The target is CheD, a probable chemoreceptor glutamine deamidase from Spirochaetaceae. Its site is built largely from loops, with nonpolar side chains lying among polar groups and exposed backbone, and with helices contributing further contacts. The binder is a 79-residue minibinder. Every effect described here rests on computed structures and a computed assessment of their interface, not on measurement.

Target sequence: MRLDVGIGEFGVSARLEDEIKTYALGSCVAVIAYDQERHVAGLIHIALPEAKVNLDKAKKRPGYFADSGLPIFLQALEKQGANRRKLKIKLAGGASIMDENRQFDIGRRNMIAIKRFLWKVGLGVLREDVGGTISRTVRIEVKTGEVTISNAKSVWSL

Starting binder: QRYRDLDRLERLRLDALKNFLDRLKYLKDQGFPKKFIEKFLKSFKKKLGSASSPESLEDFLYNFAQFVEQLIDYLKVKQ

Backbone model:
């Protein structure tokens, strides 16, 4: 079955028939995690770096902020049986679509916050497809760990 | 099928314009600079008019909605 992940949400699954998908990333960033040995996959759709700007939203949508969402995401992966030290991390998104002069540069800010957290907890980024001015829809298959990115023009692998 | 796609595209454009004007009023009420509002309106109109399919327009509108939500929250810190 497909688990749809909206802005500020996350999904995890160890069911081989599942896929996890998030849609139309602009300056938001998807953090995709996969444990190949245990077949545990996860996807979190991060919108902003820090929860302090809106604590109510952080409670209602735990994946919205990098600093509050990433710990909960890792805990959920481990609850599904993932070995945190074996997680392969991929990143997608962080574009500048509506912010033409990068006046707010939210995508870059998100990438910094995410990478800082990952470094702090000893996790590296295996691959990334980030930045630019394109929209990205991201999907991971639990069985294979294959990550596919798409938009209105193209489909490709990460 | 082409007729249905064109009709759907026009309906999406009309709905998007109505929603954009509501969001624009909200941003003005929140104190966003006039220069930003003008640039934002110009960019929205350009992208709205350049979408060639319902799928590309829907994709743009998802990006737009996400950006507005992010921007509102982001600016609370700046204040």
């Amino acid at each position: 079955m497909r688990l749809d992940v909206g802005i500020g949400e996350f999904g995890v699954s160890a069911r081989l028939e599942d896929e996890i998908k998030t849609y139309a990333l602009g300056s938001c960033v998807a953090v995709i995690a996969y444990d190949q040995e245990r077949h545990v996959a996860g996807l979190i759709h991060i919108a902003l770096p820090e929860a302090k700007v809106n604590l109510d939203k952080a409670k209602k949508r735990p994946g919205y902020f990098a600093d509050s969402g990433l710990p909960i995401f890792l805990q959920a992966l481990e609850k599904q049986g993932a070995n945190r030290r074996k997680l392969k991390i991929k990143l997608a998104g962080g574009a500048s679509i509506m912010d033409e002069n990068r006046q707010f540069d939210i995508g870059r800010r998100n990438m910094i916050a995410i990478k800082r957290f990952l470094w702090k907890v000893g996790l590296g980024v295996l691959r990334e497809d980030v930045g630019g001015t394109i929209s990205r829809t991201v999907r991971i298959e639990v069985k294979t760990g294959e990550v596919t990115i798409s938009n209105a023009k193209s489909v490709w692998s990460l | 099928q082409r007729y249905r796609d064109l009709d759907r595209l026009e309906r999406l454009r009309l709905d998007a314009l109505k929603n954009f004007l509501d969001r624009l009023k909200y941003l003005k009420d929140q104190g966003f600079p006039k220069k930003f509002i003008e640039k934002f309106l110009k960019s929205f109109k350009k992208k709205l008019g350049s979408a060639s399919s319902p799928e590309s327009l829907e994709d743009f509108l998802y990006n737009f909605a996400q950006f507005v939500e992010q921007l509102i929250d982001y600016l609370k810190v700046k204040q």

The starting binder meets the site with its second and third helices. Its phenylalanines gather around target Met98 and Phe104, while polar side chains on the third helix form hydrogen bonds and salt bridges. Each design is made from the best one so far, called the reference, and compared with it.

The first swap is N63H, and of the two sequences, the reference is predicted to bind better. Binder Asn63, on the third helix, touches target Ile97 and hydrogen-bonds to Ser135 and the backbone of Ala24. Histidine keeps the Ser135 bond and touches more residues, but loses the backbone bond, and binder Asp59 and Gln66 each lose a hydrogen bond too. The ring may be too bulky here.

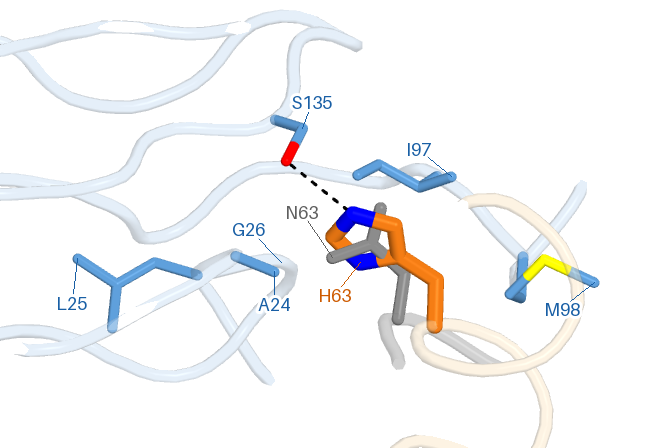
N63H is shown near target Ala24, Ile97, Met98 and Ser135, with the old side chain gray, the new one orange and target residues blue. Dashes in these pictures mark polar contacts in a single prediction; some don't hold up in repeat predictions, and the text doesn't count them.

Relative to the reference, Q66V is predicted to disfavor complex formation. Binder Gln66 lies against target Ile7 and hydrogen-bonds to the backbone of Tyr23 and Ala24. Valine keeps only the Ile7 contact. New bonds form elsewhere, but apparently do not make up for an amide that can reach exposed backbone.

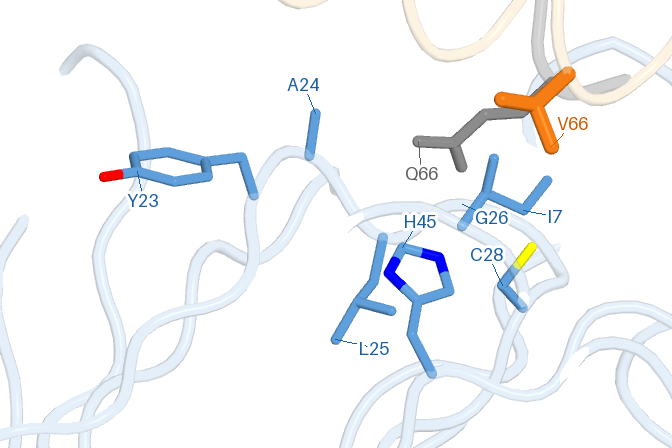
Q66V is shown with target Ile7, Tyr23 and Ala24.

The computed effect of D59N on binding is detrimental. Binder Asp59 hydrogen-bonds to target Ser135, and asparagine is a similarly sized but uncharged, weaker acceptor. The variant cannot be placed reliably on the target, so its contacts offer no explanation.

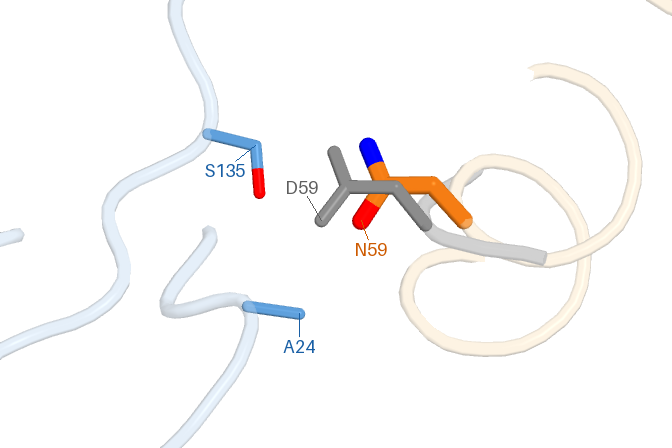
D59N is shown with target Ala24 and Ser135.

Between the F32L design and the reference, the better predicted binder is the variant, which becomes the new reference. Binder Phe32 sits in a loop and makes no lasting contact. Leucine settles against target Phe104, and binder Phe36 gains a contact with Gln103. The smaller, more flexible side chain probably fits more easily beside the target's ring.

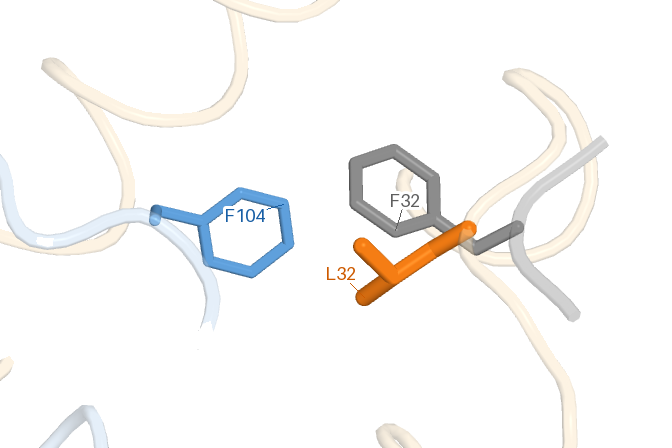
F32L is shown with target Phe104.

N63V is predicted to favor the complex, and it is carried forward. Valine gives up both of the asparagine's hydrogen bonds and simply rests against target Ala24 and Ile97. On the second helix, binder Ser43 and Phe44 now touch Met98, although Ser43 loses its bond to Glu100. Together with the histidine result, this suggests that a compact fit matters more at position 63 than hydrogen bonding.

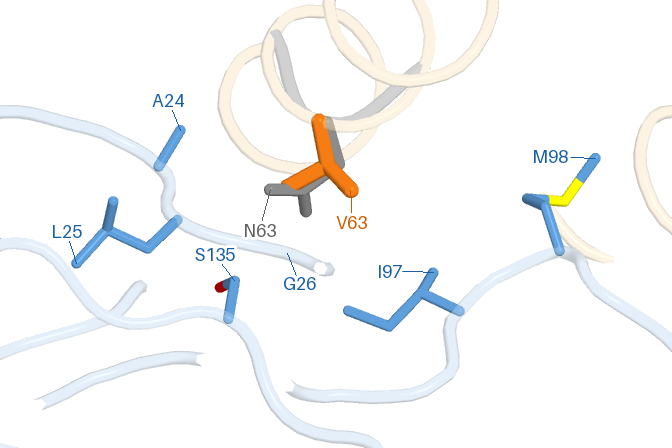
N63V is shown with target Ala24, Ile97 and Ser135.

The combined effect of F36T and V77A is computed to be about neutral, so the reference stays. On the second helix, binder Phe36 covers target Asp99, Gln103 and Phe104. Threonine loses Asp99, but keeps Phe104 and hydrogen-bonds to Gln103. Near the end of the third helix, alanine touches target Val53 as valine does. The two swaps may each be harmless, or may offset one another.

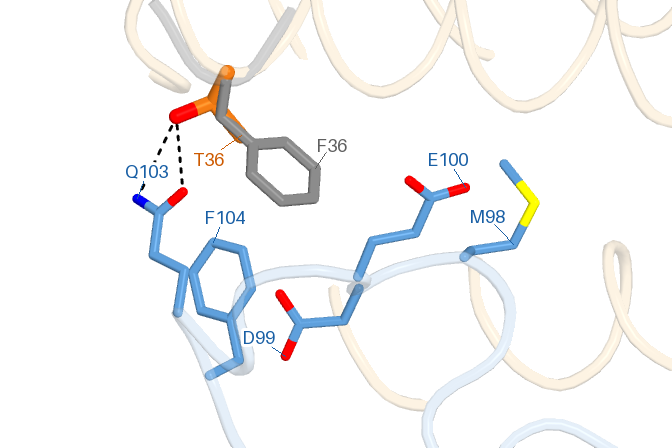
F36T is shown with target Asp99, Gln103 and Phe104.

Set against the F44K design, the reference is predicted to be by far the better binder. Binder Phe44, on the second helix, touches target Met98, and the variant yields no trustworthy arrangement of the complex. A charge plausibly disrupts this nonpolar cluster, or the binder's own core, but no contacts are available to confirm it.

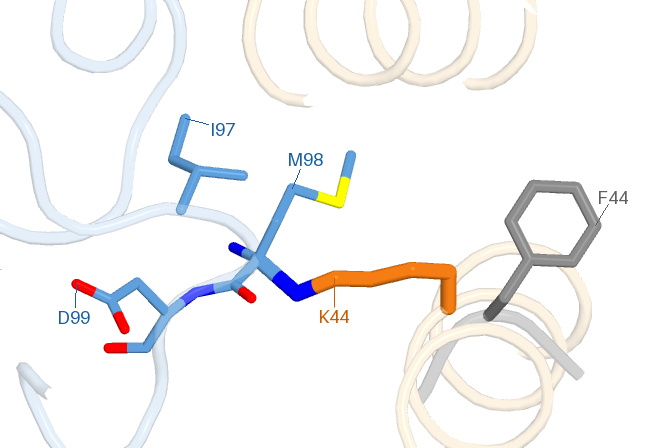
F44K is shown with target Ile97, Met98 and Asp99.

Y74I together with L75V leaves predicted complex formation essentially unaffected, and neither is kept. Binder Tyr74, on the third helix, only grazes target Leu48, Phe104 and Arg109, whereas isoleucine packs against Leu48, Phe104 and Ile106. Position 75 makes no consistent contact with either side chain. The added packing brings no net gain, and the paired swaps leave the reason open.

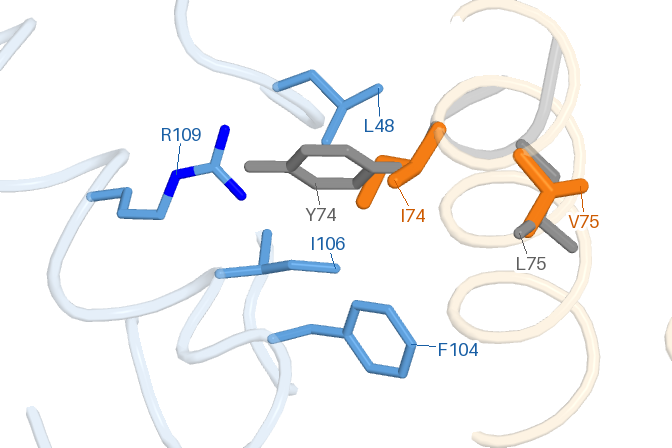
Y74I and L75V are shown with target Leu48, Phe104, Ile106 and Arg109.

The modelled effect of K39R is about neutral, and the reference is unchanged. Binder Lys39, on the second helix, rests against target Glu100, while arginine hydrogen-bonds to Gln103 instead. One long, positive side chain seems to serve as well as another beside this polar stretch.

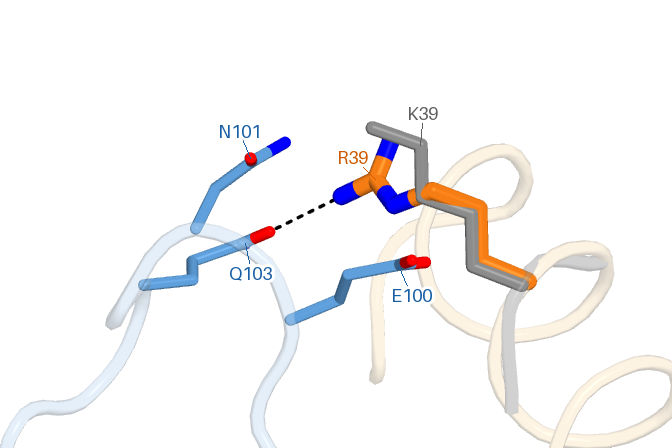
K39R is shown with target Glu100, Asn101 and Gln103.

Of the reference and the Y74L design, the variant is expected to bind better, and it takes over as the reference. Leucine replaces the tyrosine's glancing contacts with packing against target Leu48, Phe104 and Ile106. Binder Asp73 also reaches Leu48, while Phe44 slips away from Met98. An aliphatic side chain appears to suit this nonpolar patch. Isoleucine touches the same residues without a gain, perhaps because its branching suits a helix less well, or because of the accompanying L75V.

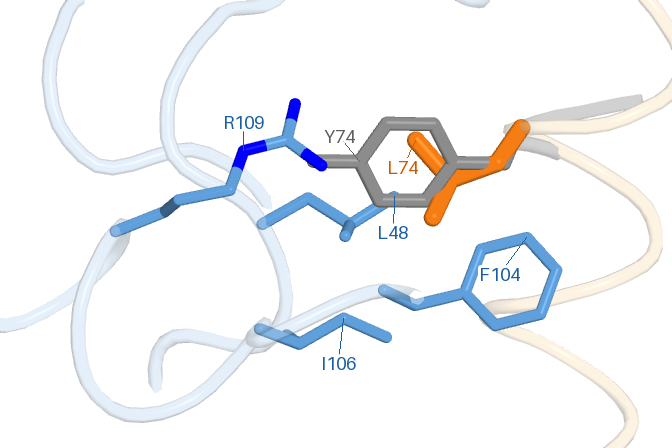
Y74L is shown with target Leu48, Phe104, Ile106 and Arg109.

Relative to the reference, F60V is predicted to disfavor the complex strongly. Binder Phe60, on the third helix, presses against target Met98, which valine no longer reaches. Binder Phe36, Phe67 and Leu74 each lose a contact as well. The large ring therefore seems to support the surrounding interface in addition to covering the methionine.

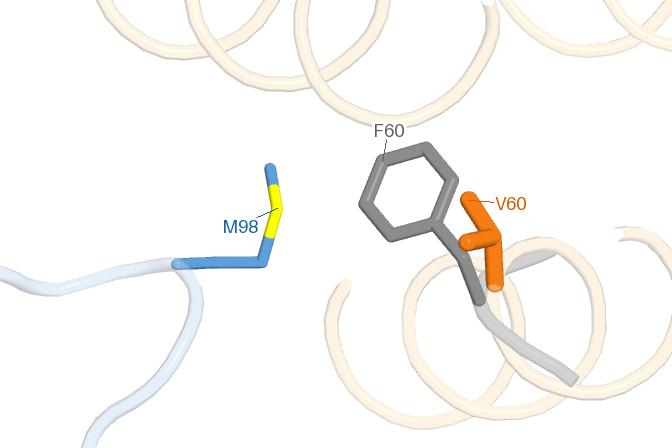
F60V is shown with target Met98.

The predicted effect of F40D on binding is unfavorable. Binder Phe40, on the second helix, is another partner of target Met98. Aspartate removes that packing and puts a negative charge close to target Asp99. Lost nonpolar contact and charge repulsion probably both contribute, even though binder Phe44 returns to Met98.

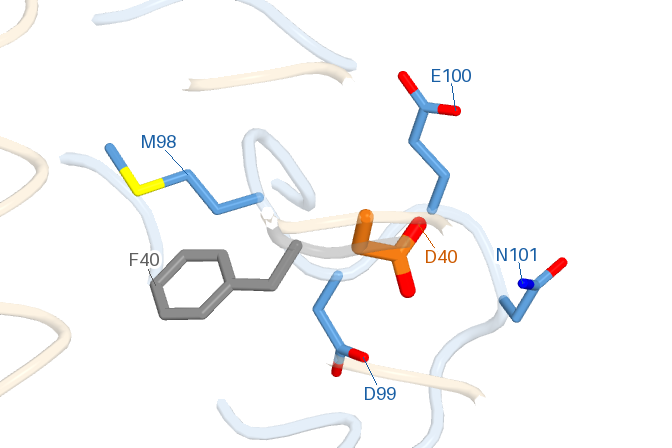
F40D is shown with target Met98, Asp99 and Glu100.

Between the E69L design and the reference, neither is the better predicted binder, so glutamate stays. Binder Glu69, on the third helix, forms salt bridges with target Lys57 and Arg61 and touches Tyr64. Leucine exchanges all of these for contact with Ile7. Salt bridges must compete with water and often contribute little, which may explain why one nonpolar contact can stand in for them.

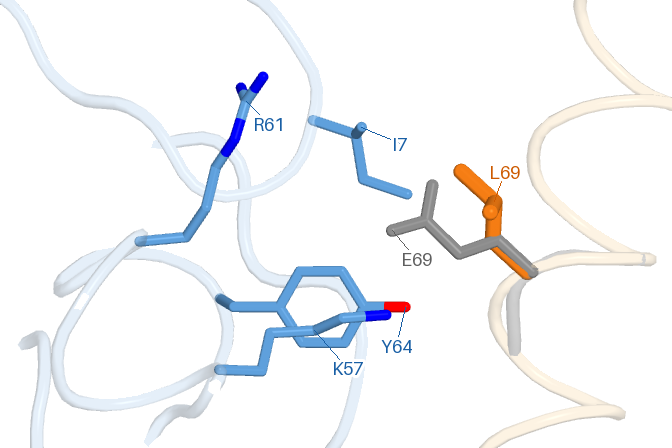
E69L is shown with target Ile7, Lys57, Arg61 and Tyr64.

V63M is predicted to make complex formation less favorable. Methionine keeps the valine's contacts with target Ala24 and Ile97 and adds Leu25, Gly26 and Ser135. However, binder Leu32 loses target Phe104, and binder Phe36 and Phe67 lose Asp99. As with histidine, a larger side chain here touches more of the target but seems to displace the binder elsewhere.

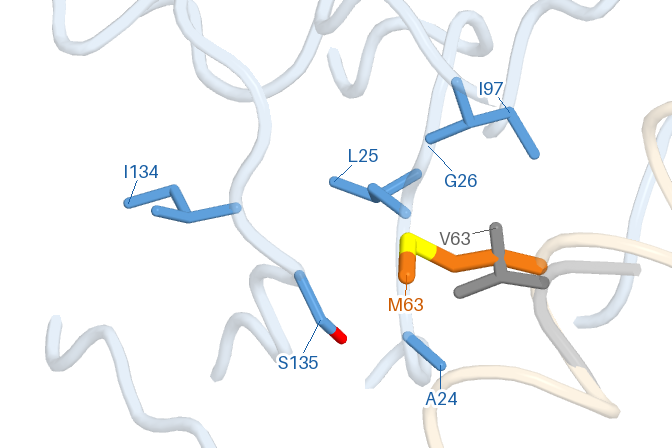
V63M is shown with target Ala24, Leu25, Gly26, Ile97 and Ser135.

The joint effect of L32I and F36H is computed to be detrimental. Isoleucine in the binder's loop loses the leucine's hold on target Phe104, while histidine keeps Gln103 and Phe104 but loses Asp99. Neither swap can be blamed alone. Still, the F36T design loses Asp99 without a net cost, which casts some suspicion on position 32.

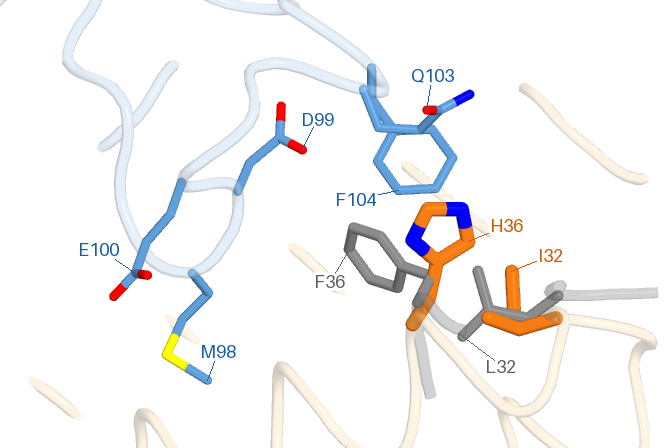
L32I and F36H are shown with target Asp99, Gln103 and Phe104.

Of the reference and the design carrying R13K and V77A, the variant is predicted to bind better, and both swaps are kept. Binder position 13, on the first helix, has no stable contact with the target as either arginine or lysine. Position 77 touches target Val53 before and after. The contacts do not explain the gain, and since V77A is never tested alone, neither swap can take the credit.

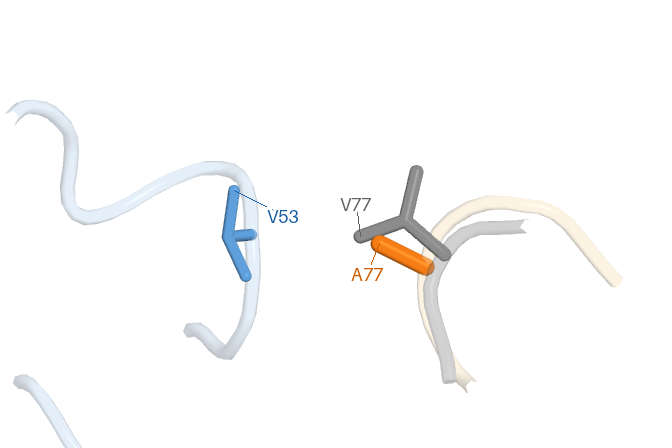
V77A is shown with target Val53.

This design is the best overall. It carries R13K, F32L, N63V, Y74L and V77A, has a confidently modelled interface, and is predicted to bind far better than the starting sequence.

Final binder: QRYRDLDRLERLKLDALKNFLDRLKYLKDQGLPKKFIEKFLKSFKKKLGSASSPESLEDFLYVFAQFVEQLIDLLKAKQ

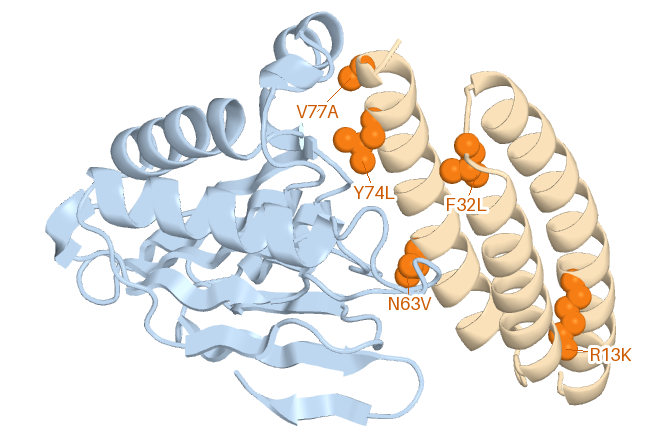
The whole final complex is shown with the target pale blue, the binder pale orange and the side chains that differ from the start as orange spheres.

Against this target, the predictions favor large nonpolar side chains around Met98, with phenylalanine at binder positions 40, 44 and 60. They favor leucine at 32, beside target Phe104, and at 74, against Leu48 and Ile106. Position 63 does best with a compact valine against target Ala24 and Ile97. Among the polar contacts, they favor keeping binder Gln66 for the target backbone and Asp59 for Ser135. Binder Gln70 and Asp73 also form hydrogen bonds, but their importance is untested.

There appears to be more freedom at binder positions 39 and 69, and alanine suffices at 77. The changes to avoid, on these predictions, are a charge at 40 or 44, a small side chain at 60, extra bulk at 63 and a nonpolar replacement at 66 that cannot bond to the backbone.